The target is Gp6.

Target sequence: MISAKFYVKGNQIVSYEFSGHALYDVIGQDIVCAAVSSLYVTITNELSHYICDEIDTDKVTLMMIDDKTDALTQALHNGCKAIQENYPDHVDVMLCQIKSS

Starting minibinder sequence: SSLREIGEILLEALEIAGRISEEETRLYRELIDLTEEKGADPAEFFRLMAEVATAVSNGDEERAIELLKSRIEFVKSQN

In silico complex, binder last:
Amino acid sequence: MISAKFYVKGNQIVSYEFSGHALYDVIGQDIVCAAVSSLYVTITNELSHYICDEIDTDKVTLMMIDDKTDALTQALHNGCKAIQENYPDHVDVMLCQIKSS
Amino acid sequence: SSLREIGEILLEALEIAGRISEEETRLYRELIDLTEEKGADPAEFFRLMAEVATAVSNGDEERAIELLKSRIEFVKSQN
């Protein structure tokens, strides 16, 4: 089971955290692992300029929010939801509201 | 269909960041179409896309194009 947590202030995703045992047991036929990993790598790479110097592999936190970060994090969330719709027993996608300020 | 949907989201991410060239975009779309047409392994496609994303983020257009072209030729050779 892959866990994808997205932390939201208002309507904006400000951080996300991916975890799960399947991320390390990729076999050539594990499409869910491969799909989630490709989304994570692609989106996180493009956010590299927004992430603090000490990146925690458990949690990605954005130091600045703008239209580009909103578009990229929404794409990541949408991609995870699409995978979940096809493999509901393999992916759990969560939105967690946090306090502003 | 999940291959195409996820593939388009990955491409959109690279386009939003403005790091992907017109040639890389063309090859990426060709690979999505070909993989779906030939019924090639989606897991191999997604693993390749992680490598492509890394090359793109490093500014290594030559490597990204090489990865895409190599995979296209491999998929074309499948019956």

All structures and outcomes described here are predicted computationally, not measured by experiment.

The first design combines S2→M in binder helix 1 with T54→V in helix 3, and it ranks far higher than the starting sequence. Where serine lies against target N86, the longer methionine also reaches target I31, I83 and Y87. Binder position 54 only grazes target V41 and N45 with either side chain. The added nonpolar packing at position 2 is the likelier source of the gain, although the changes are not tested separately. Both are carried forward, and this design becomes the baseline.

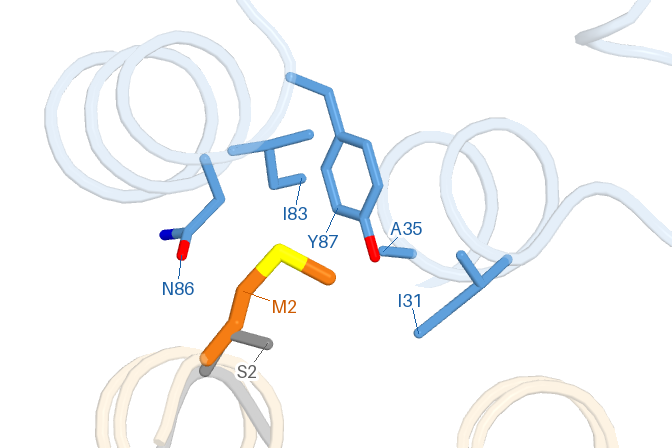
The S2→M change beside target I31, I83, N86 and Y87, with the old side chain in gray, the new one in orange and target residues in blue. Each close-up shows one of several predicted models, with close polar atoms joined by dashes; a bond that most other predictions lack is treated as absent in the text.

Changing I9→A and I16→A, both in helix 1, is strongly disfavored by the calculation. In the baseline, binder I9 rests on target A75 and G79, and binder I16 on target A71 and L72. The variant cannot be placed reliably on the target. This stretch of target helix presents mostly small residues, so the binder probably has to supply the bulk that closes the gap.

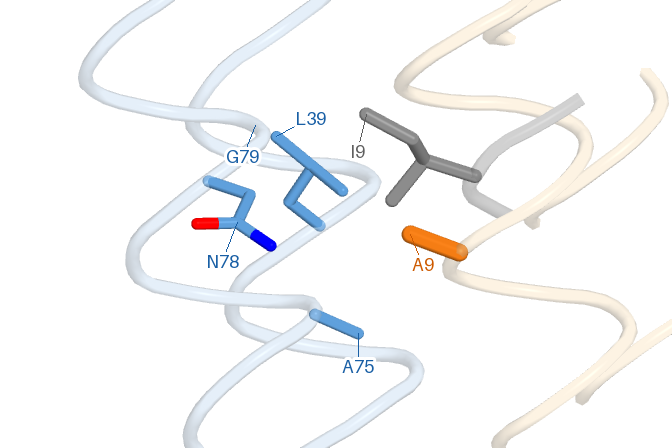
The I9→A change near target L39, A75, N78 and G79.

With L14→V and I16→F in helix 1, the design ranks lower than the baseline. Binder L14 sits against target T42, whereas the shorter valine only brushes T42 and E46. The phenylalanine keeps target A71 but trades L72 for K68. Elsewhere, binder R19 gains packing with target E46, and binder A13 loses target I43. Either the shorter reach or the bulkier ring could unsettle the fit.

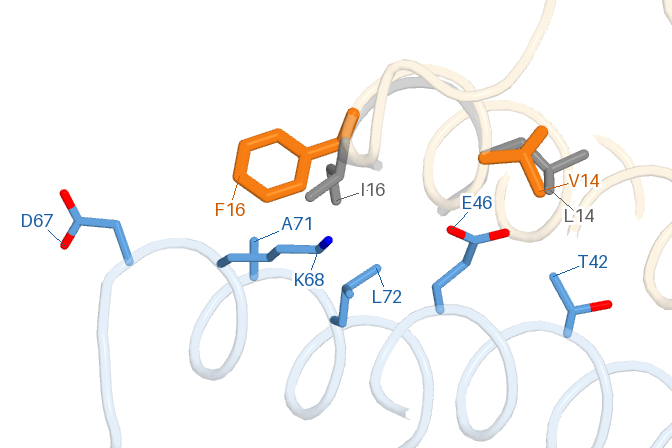
The I16→F and L14→V changes with target T42, E46, K68, A71 and L72.

The pairing of I6→E in helix 1 with F46→Y in helix 3 is predicted to destabilize the complex greatly. Binder I6 normally lies among target L39, G79 and I83, and binder F46 covers target I31, A34, A35 and S38. No dependable binding geometry emerges for the variant. Burying a carboxylate in the nonpolar site of I6 is a plausible cause, though the tyrosine hydroxyl may also contribute.

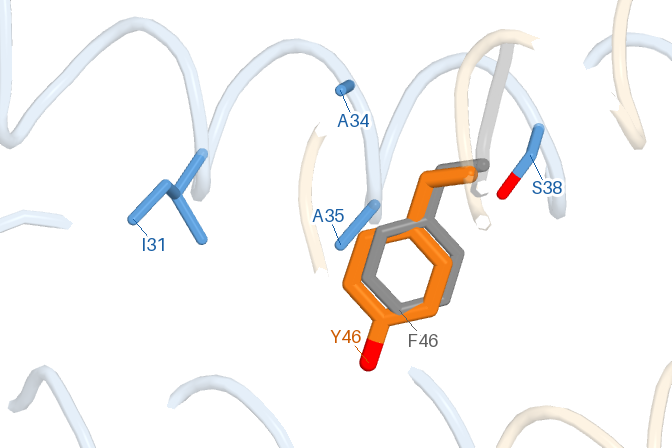
The F46→Y change facing target I31, A34, A35 and S38.

A design carrying I16→V in helix 1 and P42→S in helix 3 ranks about level with the baseline. Valine retains the contacts with target A71 and L72, and serine, like proline, meets target I31, which binder A43 now touches as well. A slightly smaller branched side chain thus appears sufficient at position 16. Neither change is adopted.

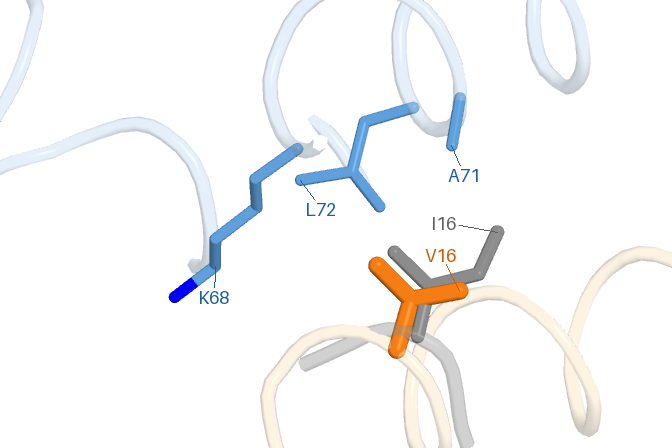
The I16→V change next to target K68, A71 and L72.

Introducing A13→I in helix 1 and V54→M in helix 3 gives a design that is inferior by the score. Binder A13 touches target I43, and isoleucine extends this to T42, L72 and A75. Methionine at position 54 stays at the fringe of target V41 and N45, as valine does. The wider contacts do not account for the decline, although isoleucine may crowd a space where the helices approach closely.

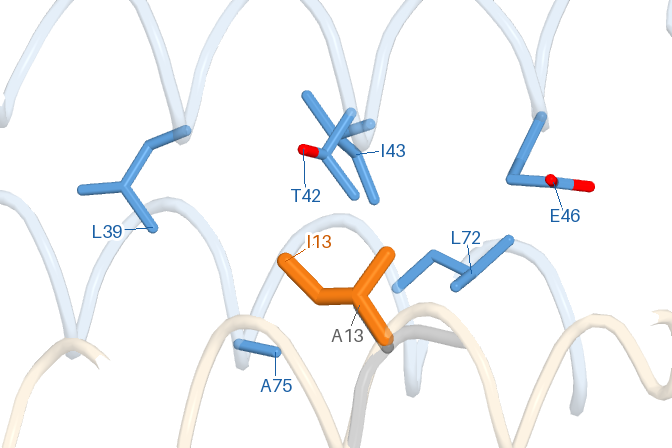
The A13→I change among target T42, I43, L72 and A75.

Together, M2→H and L10→F in helix 1 rank far lower than the baseline. Binder M2 occupies the patch formed by target I31, I83, N86 and Y87, while binder L10 fits against target S38, L39 and T42. With both replaced, the calculation finds no convincing arrangement of the complex. Rigid rings may suit these sites less well than aliphatic chains, but the share of each change is unknown.

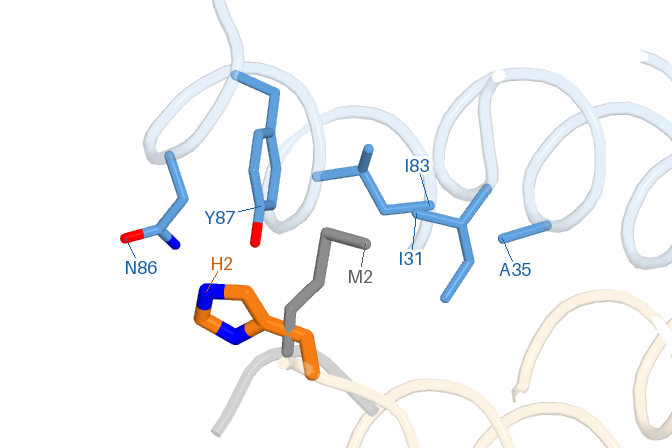
The M2→H change with target I31, I83, N86 and Y87.

The helix 1 changes I9→L and L14→N are disfavored by the calculation. Leucine at position 9 keeps target A75 but gives up G79, and asparagine at position 14 exchanges packing against target T42 for glancing contact with T42 and E46. Both sites lose some packing, which suggests that side-chain shape matters here along with hydrophobicity.

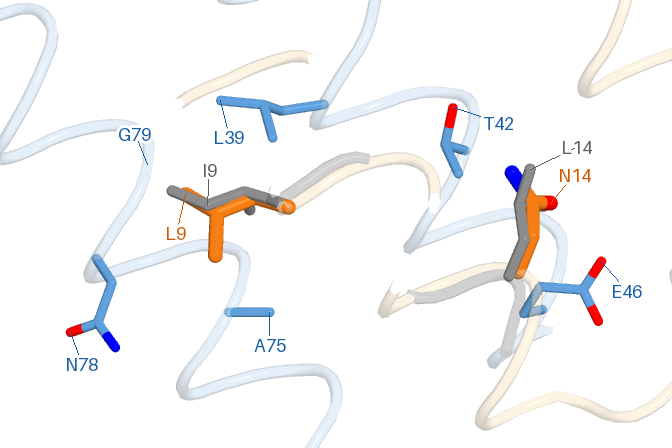
The I9→L and L14→N changes near target T42, E46, A75 and G79.

When L10→H in helix 1 accompanies R47→L in helix 3, the design ranks lower. Histidine preserves the leucine's contacts with target S38, L39 and T42 and adds hydrogen bonds to S38 and T42. Binder R47 only skims target I27 and G28, whereas L47 settles against target A34. Binder S57 also gains a hydrogen bond to target E46. These gains leave the result unexplained, unless they fail to repay the cost of removing water from a buried histidine.

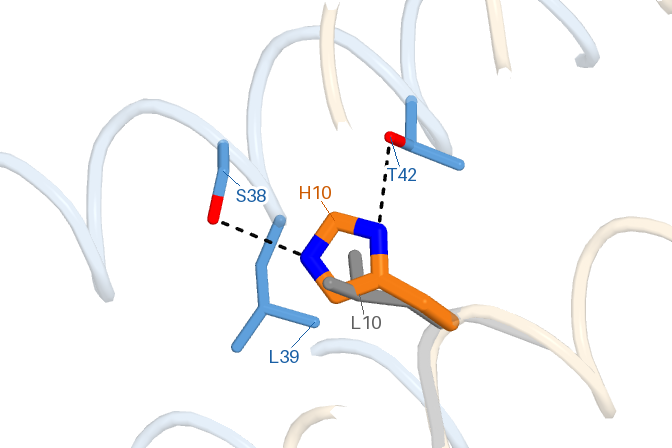
The L10→H change against target S38, L39 and T42.

The combination of A17→G in helix 1 and S57→A in helix 3 is predicted to stabilize the complex. Glycine gives up the alanine's packing against target E46 and remains only loosely in touch with E46 and K68. At binder position 57, marginal contact with target N45 and E46 becomes direct packing against N45. Trimming these side chains may let the surfaces seat more comfortably, although neither change can be credited alone. Both enter the baseline, joining M2 and V54.

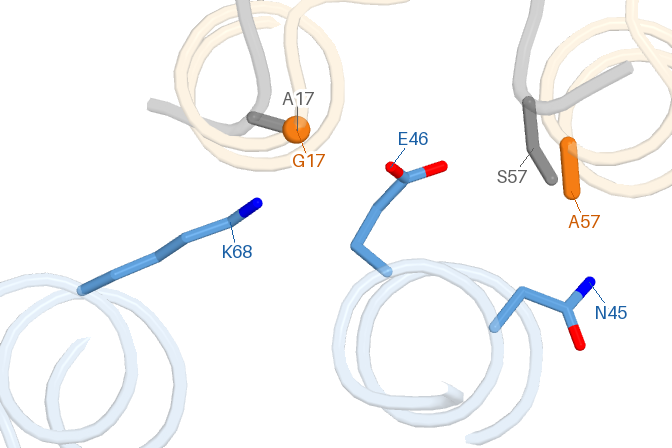
The S57→A and A17→G changes beside target N45, E46 and K68.

Against this updated baseline, M2→H in helix 1 with A53→N in helix 3 is far inferior by the score. Histidine forms a hydrogen bond to target N86 but loses the methionine's contacts with I31, I83 and Y87. Asparagine stays against target T42 and adds a hydrogen bond to it. Meanwhile, binder E5, L14 and A57 lose their packing with target A82, T42 and N45, respectively. The new polar bonds appear to be poor compensation for looser packing across the interface.

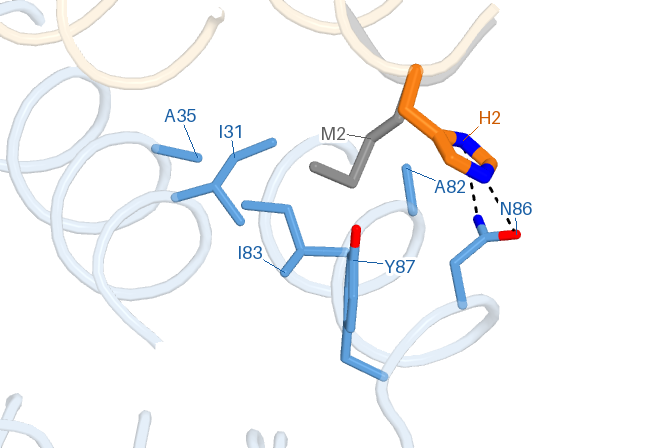
The M2→H change near target I31, A82, I83, N86 and Y87.

A design with G17→H in helix 1 and A53→L in helix 3 is heavily disfavored. In the baseline, binder G17 lies just within reach of target E46 and K68, and binder A53 sits directly against target T42. The variant yields no trustworthy model of the complex. Both changes enlarge small residues that face the target, so steric crowding is a reasonable inference.

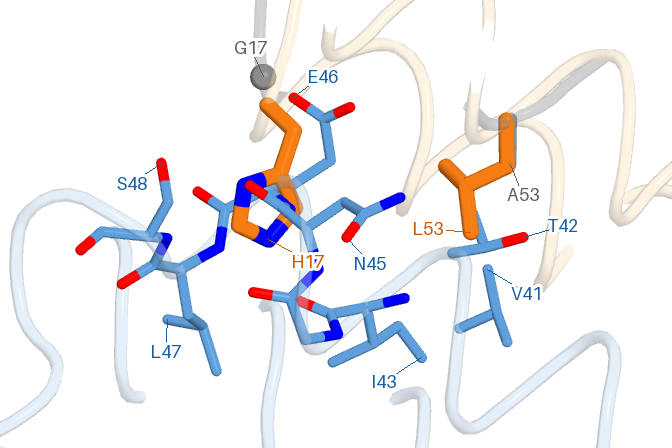
The G17→H and A53→L changes, with the variant laid onto the baseline pose, near target V41, T42, N45 and E46.

Making L14→K in helix 1 and F46→W in helix 3 is predicted to destabilize the complex severely. Lysine still meets target T42, tryptophan still meets target A34 and A35, and binder A53 gains target V41. The contacts therefore offer no clear reason for so large a loss. A charge near the packed surface or an oversized ring could be responsible.

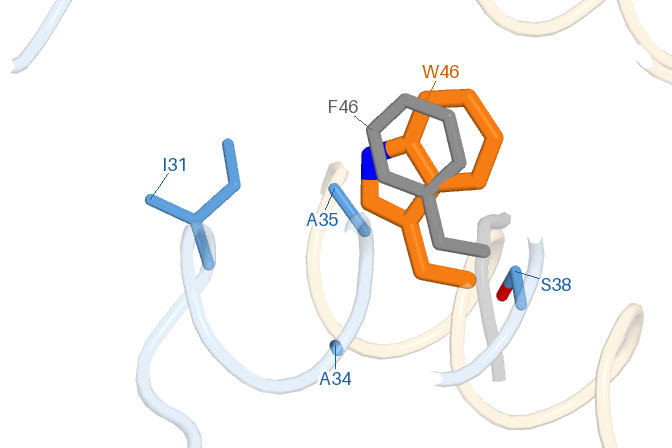
The F46→W change facing target I31, A34, A35 and S38.

With A13→P in helix 1 and R47→W in helix 3, the design ranks below the baseline. The binder docks in a different way: position 13 leaves target I43 for N78 and A82, and position 47 moves from faint contact with target A34 to lie against S38 and V41. Proline lacks the backbone hydrogen that a helix needs for regular bonding, and tryptophan adds considerable bulk, so either might drive the rearrangement.

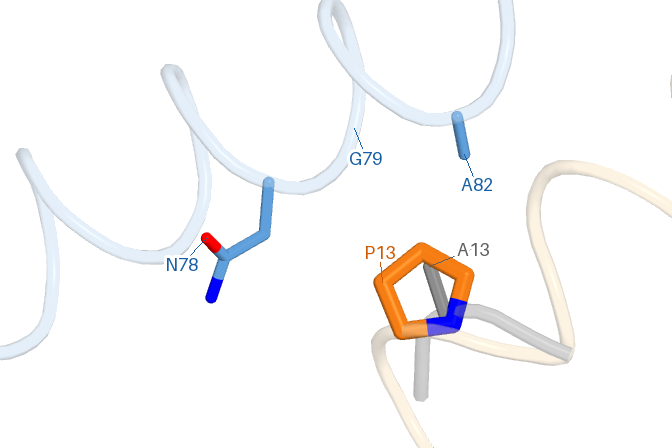
The A13→P change, with the old binder laid onto the new pose, beside target N78, G79 and A82.

The changes L10→P in helix 1 and L48→T in helix 3 leave the design inferior by the score. Proline keeps target L39 and T42 but loses S38, while binder position 48 makes no consistent target contact in either form. Binder I9, L14 and F46 gain target L39, E46 and S38, respectively, whereas binder M2, E5 and I6 lose target I83, A82 and L39. This pattern suggests that proline disturbs the start of helix 1, although threonine could also affect the binder's own fold.

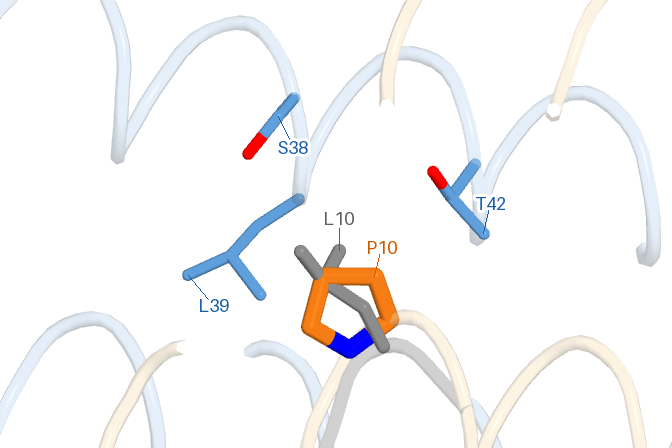
The L10→P change against target S38, L39 and T42.

Combining A13→Y and I16→V in helix 1 ranks much lower than the baseline. The binder shifts, and tyrosine lies against target A75, N78 and G79, away from the alanine's partner I43. Valine has no lasting hold on the target, where isoleucine reaches K68, A71 and L72. Binder M2 also loses target I83 and N86, and binder E5 loses target A82. Because I16→V is tolerated in an earlier design, the bulky tyrosine is the more probable cause.

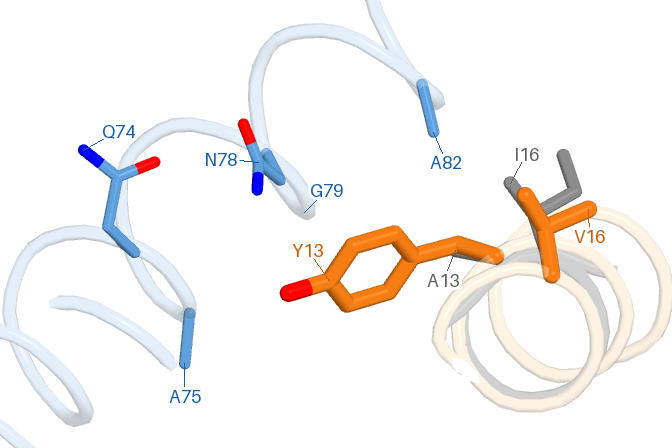
The A13→Y and I16→V changes, with the old binder laid onto the new pose, near target A75, N78, G79 and A82.

The helix 3 changes F46→Y and R47→L leave the ranking essentially unchanged. Tyrosine keeps target A34 and A35 and adds I31, and leucine firms up the arginine's slight contact with target A34. Neither is carried forward. Their tolerance here suggests that their earlier partners, I6→E and L10→H, are the main liabilities in those designs, although the baseline differs.

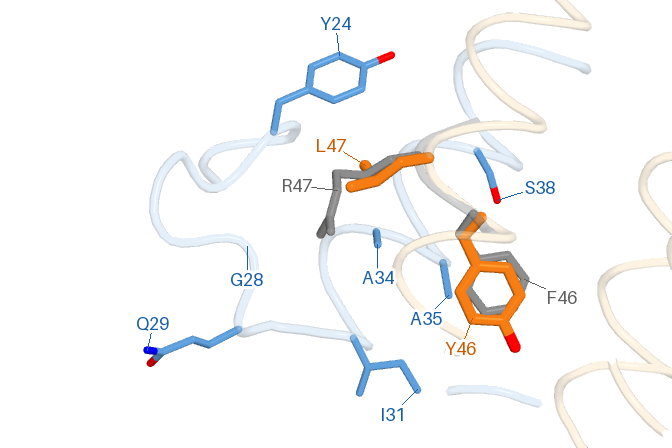
The F46→Y and R47→L changes with target I31, A34, A35 and S38.

The best design overall carries S2→M, A17→G, T54→V and S57→A. It ranks far higher than the starting minibinder, and its interface is predicted with confidence.

Final sequence: SMLREIGEILLEALEIGGRISEEETRLYRELIDLTEEKGADPAEFFRLMAEVAVAVANGDEERAIELLKSRIEFVKSQN

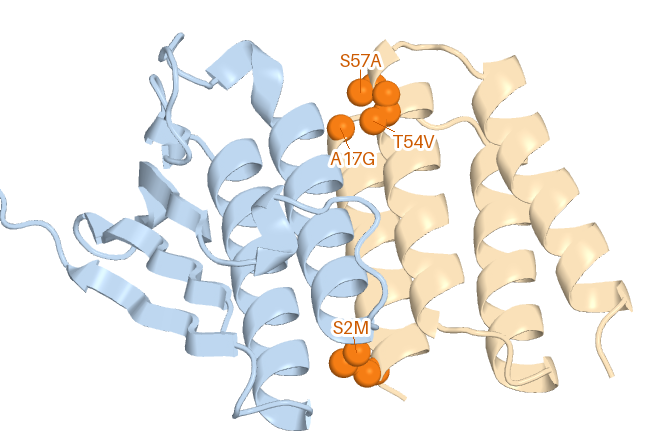
The whole final complex, with the target in pale blue, the binder in pale orange and the side chains that differ from the start as orange spheres.

For this target, the predictions favor a closely fitted, largely nonpolar face built from binder helices 1 and 3. On helix 1, they favor a long, flexible methionine at position 2 to reach target I31, I83, N86 and Y87, with binder E5 resting on target A82. Branched aliphatic residues carry most of the remainder: I6 against target L39, G79 and I83, I9 against target A75, L10 and L14 around target T42, and isoleucine or valine at position 16 against target A71 and L72. On helix 3, binder P42 and A43 meet target I31, and phenylalanine or tyrosine at position 46 covers target A34 and A35. Small residues are preferred at binder positions 13, 17, 53 and 57, which face the target helix from T42 to E46.

Since the changes come in pairs, the cautions for individual positions are inferences. The predictions disfavor designs that shorten both I9 and I16 to alanine, put a charge at position 6, place rings at positions 2 or 10, replace L14 with a shorter or polar residue, enlarge positions 13, 17 or 53, or insert proline into helix 1. They favor preserving well-matched nonpolar packing over adding hydrogen bonds or bulk.